Client: The target is a PEP-CTERM sorting domain-containing protein from Nitrosomonadales: MNKLIKYGIVTTALMMFAGGASAAALCSASNPNPDGMQKSHVTYNGADSDDCYGVIMGNDNVAGTINSELASLWGGGTDLWKLLAKDDNPGTTPNGTGTFLGINFSLTTTAGKSGNWTLTGTDTNSPTILPVTLDFIVVLKGGSGFGAWLLDDVKFDGNDGGTWAINFVNNGGQIPNISHLSLYVREGTNDSPCTVDCGPREVPEPASLLLMSVGLIGFGFARRRRSV

The starting minibinder is: VSDADKAEFERLMQMFAEIALSANDGNPELAQARRRAYRMLREIRRMIKRMDANGDDDDDDEEAERELARKLYELRQLLERIRAAQ

Consultant: All structures and binding effects discussed here are predicted, not measured.

Client: Binder R36, in helix 2, has no steady target contact. Is the R36E variant predicted to bind more strongly?

Consultant: No, it appears comparable, so the starting design remains the current lead. E36 also makes no lasting contact, which probably explains why reversing the charge is tolerated.

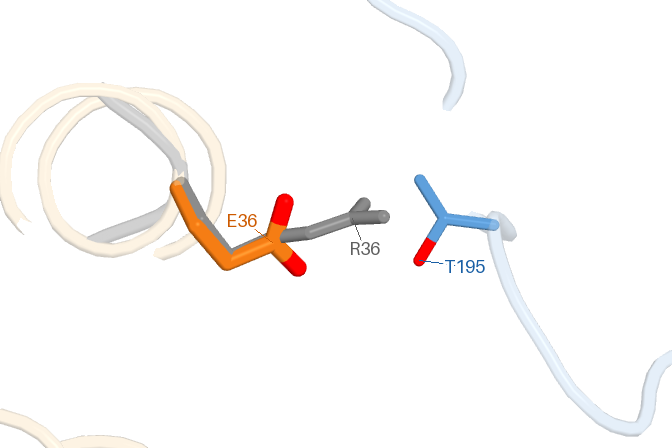
R36E is shown with target T195, with the old side chain gray, the new one orange and target residues blue. Here and below, any dashes link polar atoms that lie close in one sampled model; the text counts only contacts that most of the models share.

Client: Binder E63, in helix 3, also sits outside the interface. Does E63K help or hurt?

Consultant: Neither, by prediction, and it is not kept. The binder shifts, but K63 stays unengaged.

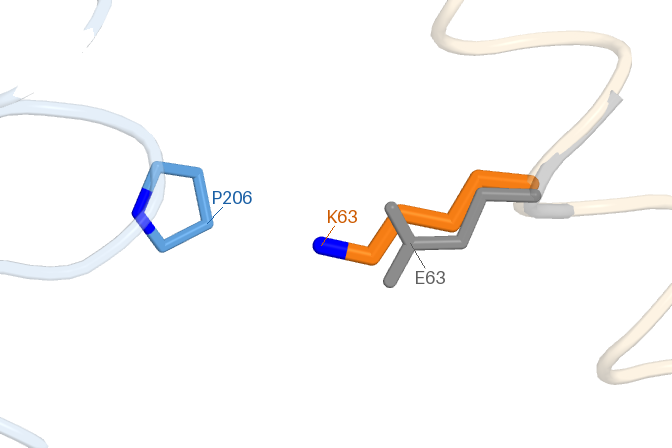
E63K is shown with target P206.

Client: Binder A17, in helix 1, rests on target L26, while R45, in helix 2, touches target D50 and salt-bridges D152. How do you rate A17M with R45K: helps, hurts, or neutral?

Consultant: Hurts, in the predictions, and no reliable binding arrangement emerges. Methionine may crowd a snug spot, or lysine may lack arginine's reach.

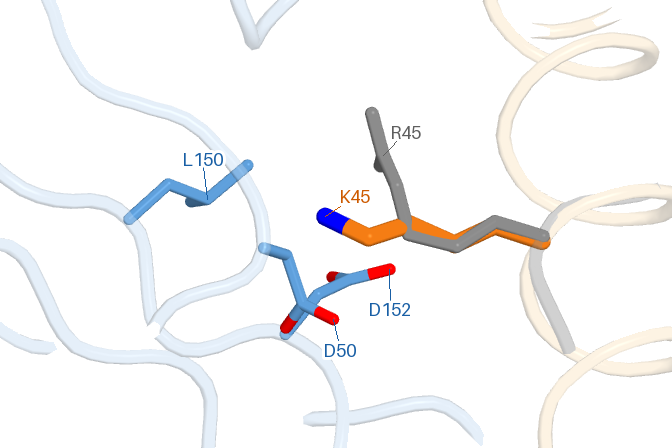
R45K is overlaid on the earlier pose with target D50, L150 and D152.

Client: Binder R46, in helix 2, salt-bridges target D153 and hydrogen-bonds to T189; binder K71, in helix 3, has no stable partner. How does R46Q with K71Q alter the interaction?

Consultant: The predicted interaction is diminished, and the binder's placement becomes uncertain. Losing the positive charge beside target D153 is the likelier cause.

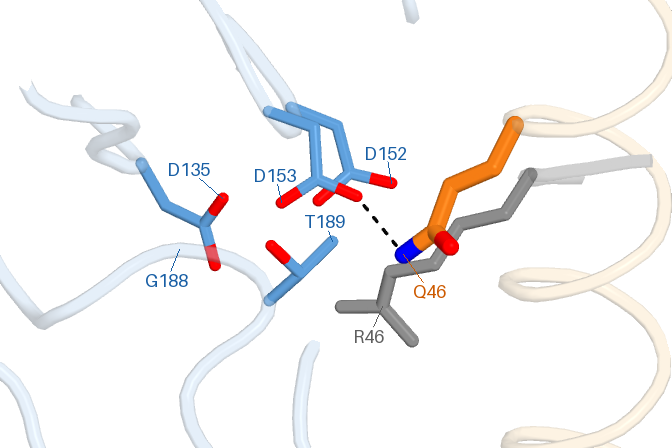
R46Q is shown with target D152, D153 and T189.

Client: Is a variant with R36K, away from the interface, and R46K, at that same salt bridge, predicted to bind more strongly?

Consultant: No, it appears comparable, so the current lead stands. K46 hydrogen-bonds to target N190 instead. Staying positive near an acidic surface may be enough.

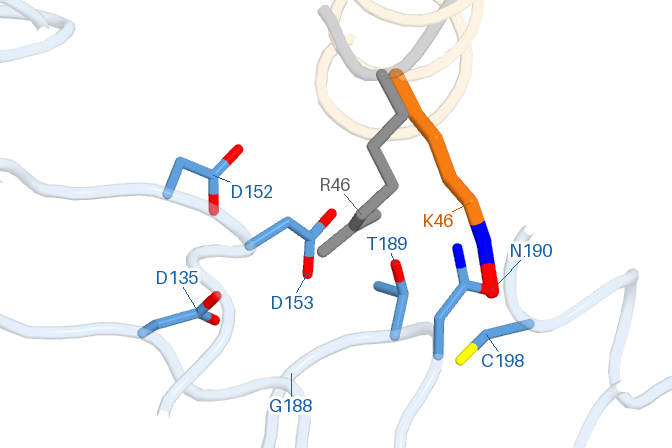
R46K is shown with target D153, T189 and N190.

Client: Binder M13, in helix 1, lies against target S28. Does M13R help or hurt?

Consultant: It is predicted to help greatly, and this becomes the current lead. R13 salt-bridges target D51, hydrogen-bonds to the C27 backbone and touches L26. These gains probably outweigh repulsion from nearby target K39. As the binder shifts, its A20 gains a backbone hydrogen bond to target S72, and its L21 moves from target L73 to Y53.

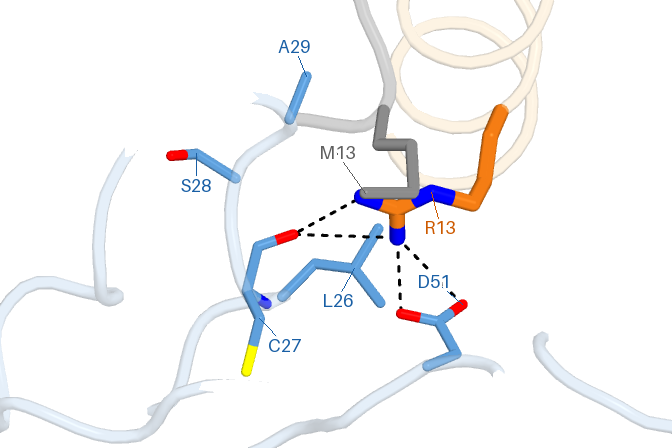
M13R is shown with target L26, C27, S28 and D51.

Client: Binder R45 still touches target D50 and pairs with D152, while binder E62, in helix 3, has no steady contact. How do you rate R45Y with E62S?

Consultant: It hurts predicted binding badly, leaving no dependable placement. Tyrosine cannot form the salt bridge, which probably matters more than the helix 3 edit.

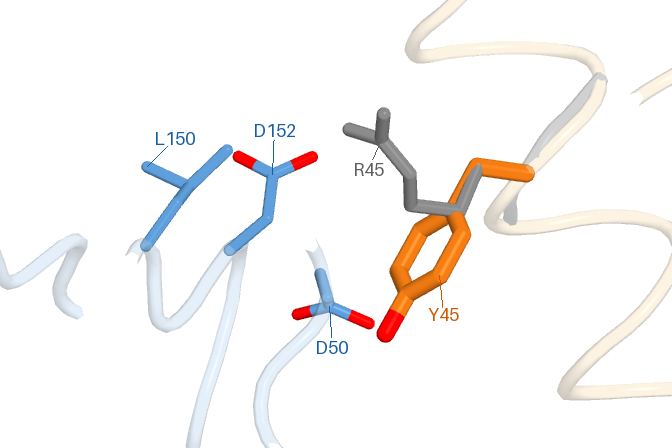
R45Y is overlaid on the earlier pose with target D50, L150 and D152.

Client: Binder Q14, in helix 1, only grazes target L26, C27 and S28. How does Q14Y alter the interaction?

Consultant: The modelled interaction is greatly diminished. Y14 settles against target A29, but the hydrogen bonds from binder R13 to target C27 and binder A20 to target S72 disappear. The bulky ring may push helix 1 out of position.

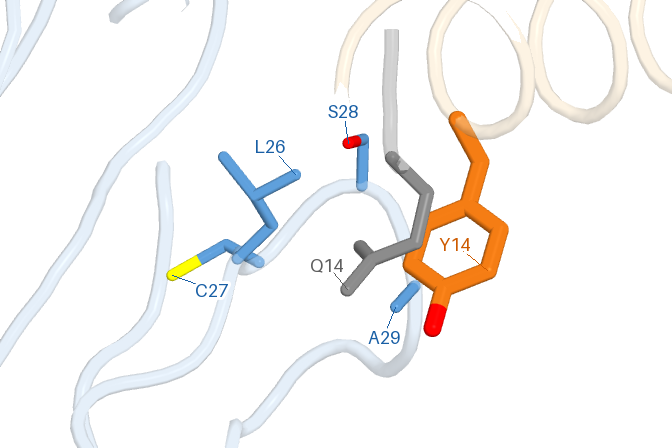
Q14Y is shown with target L26, C27, S28 and A29.

Client: Binder A20, in helix 1, nestles against target S72 with that backbone bond, and binder R46 pairs with target D153. Is A20I with R46N predicted to bind more strongly?

Consultant: No, it appears to bind far more weakly. I20 touches target S72 and L73 but loses the backbone bond, while N46 reduces the salt bridge to a hydrogen bond. Either added bulk or lost charge could be responsible.

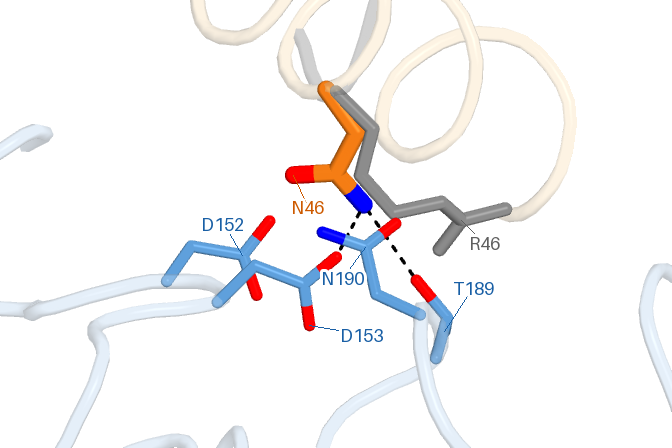
R46N is shown with target D152, D153, T189 and N190.

Client: Binder F16, in helix 1, leans on target L73. Binder R42, in helix 2, salt-bridges target D135, D152 and D153, close to positively charged R186. Does F16H with R42K help or hurt?

Consultant: It helps predicted binding, and both edits join M13R in the current lead. H16 still meets target L73, K42 keeps the salt bridges, and binder R46 now also lies against target D153. Such similar contacts don't explain the gain, and neither edit can be credited alone.

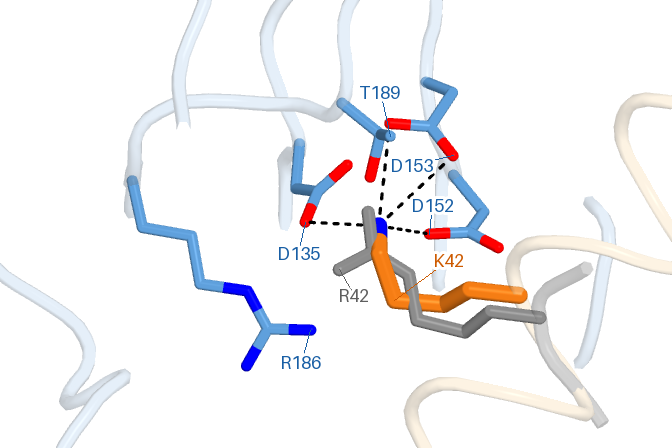
R42K is shown with target D135, D152, D153 and R186.

Client: Binder R50, in helix 2, and L72, in helix 3, lack lasting target contacts. How do you rate R50E with L72Q?

Consultant: Neutral, as computed, so neither is kept. The new side chains remain uninvolved, which probably accounts for it.

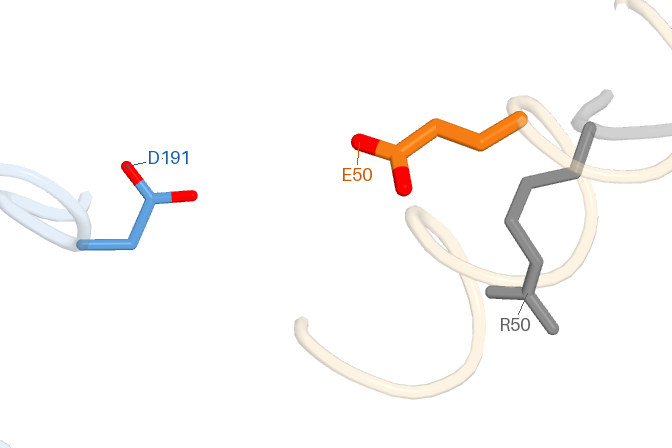
R50E is shown with target D191.

Client: Binder K42 pairs with target D135, D152 and D153, and binder R45 touches target D50 and bridges to D152. How does K42R with R45F alter the interaction?

Consultant: The predicted interaction is sharply diminished, with no convincing bound arrangement. Arginine at 42 is compatible with the earlier leads, so suspicion falls on the uncharged ring at 45.

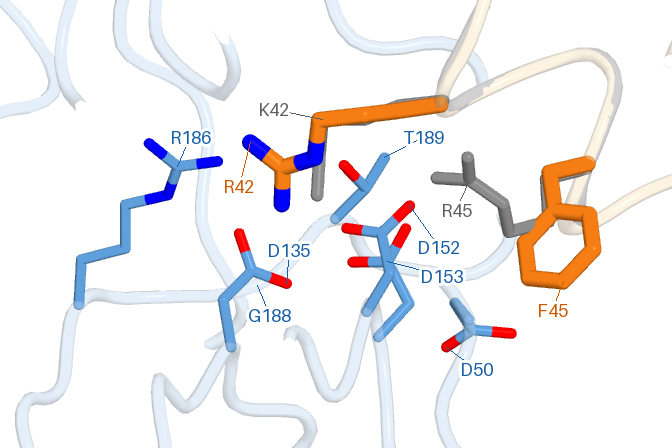
K42R and R45F are overlaid on the earlier pose with target D50, D135, D152 and D153.

Client: K42E alone changes the binder lysine facing that aspartate cluster. Is this variant predicted to bind more strongly?

Consultant: No, it appears to bind far more weakly and cannot be placed reliably. Glutamate presumably turns attraction into repulsion, which nearby target R186 cannot offset.

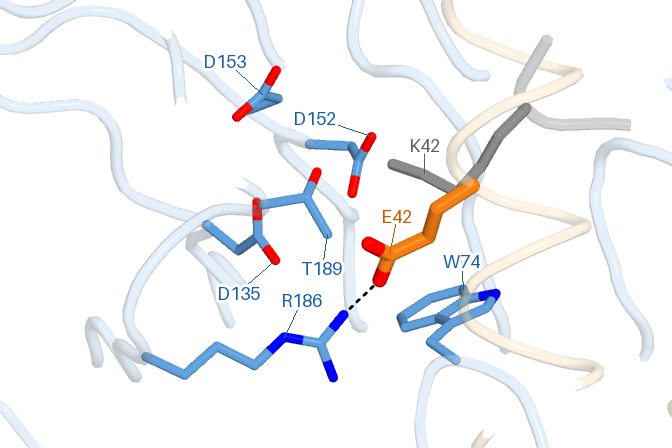
K42E is shown with target D135, D152, D153 and R186.

Client: Binder G26 lies in a loop without a steady target partner. Does G26S help or hurt?

Consultant: Neither, in the predictions, and the current lead stays. Binder R46 gains a hydrogen bond to target T189, but S26 itself remains outside the interface.

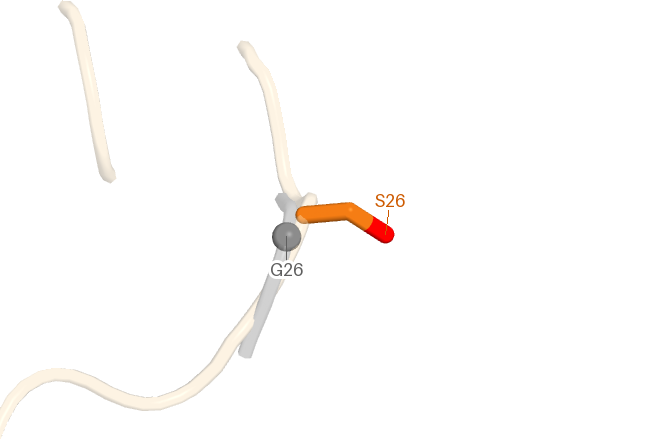
G26S is shown with no target residue close enough to draw.

Client: Neither binder R36 nor R50 holds onto the target. How do you rate R36E and R50E together?

Consultant: Neutral for predicted binding, so they are not kept. Neither glutamate engages the target, suggesting that where a charge sits matters more than the binder's net charge.

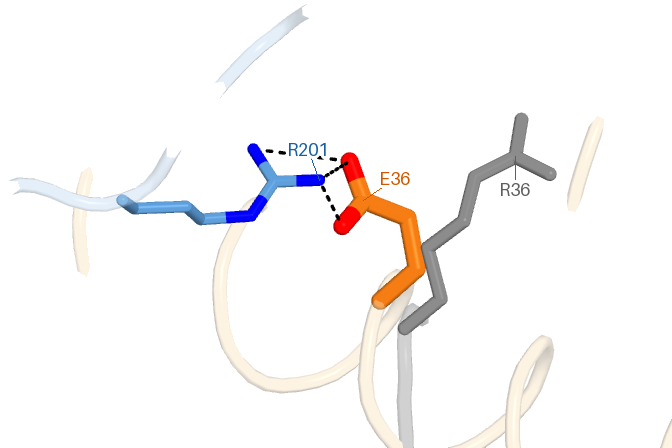
R36E is shown with target R201.

Client: Which design comes out best overall?

Consultant: The one carrying M13R, F16H and R42K, which has a confidently modelled interface and is predicted to bind far better than the start: VSDADKAEFERLRQMHAEIALSANDGNPELAQARRRAYRMLKEIRRMIKRMDANGDDDDDDEEAERELARKLYELRQLLERIRAAQ

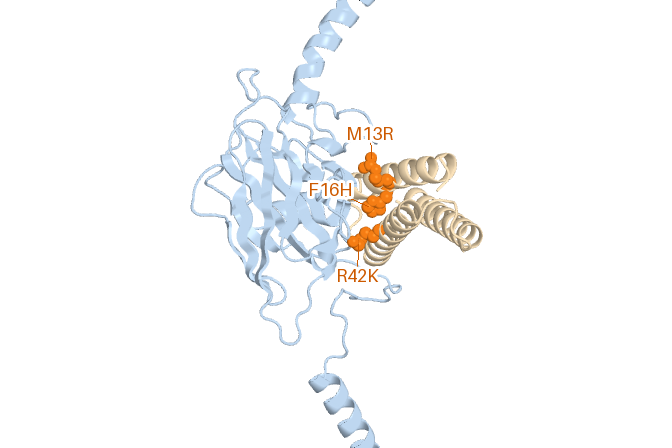
The final complex shows the target pale blue, the binder pale orange and the side chains changed by M13R, F16H and R42K as orange spheres.

Client: What does this target want from a binder?

Consultant: The predictions favor positive side chains facing its aspartates. The clearest gain is arginine at binder 13, reaching target D51 and the C27 backbone. On helix 2, position 42 wants lysine or arginine against target D135, D152 and D153. Arginine looks safest at 45, beside target D50 and D152, although every replacement comes paired with another edit. Position 46 accepts arginine or lysine, with the final R46 bridging to target D191. Binder R39 and K49 add salt bridges to target D79 and D50, respectively.

Close packing supports those charges: binder H16 on target L73, small A17 and A20 on target L26 and S72, and L21 on target Y53. Binder Y38, never edited, rests on target W74 and G75 and hydrogen-bonds to R186.

The predictions argue against a negative charge at binder 42 and a bulky ring at 14. Less certainly, they disfavor aromatics at 45, neutral amides at 46, and larger residues at 17 or 20. Edits confined to positions outside the interface make little predicted difference.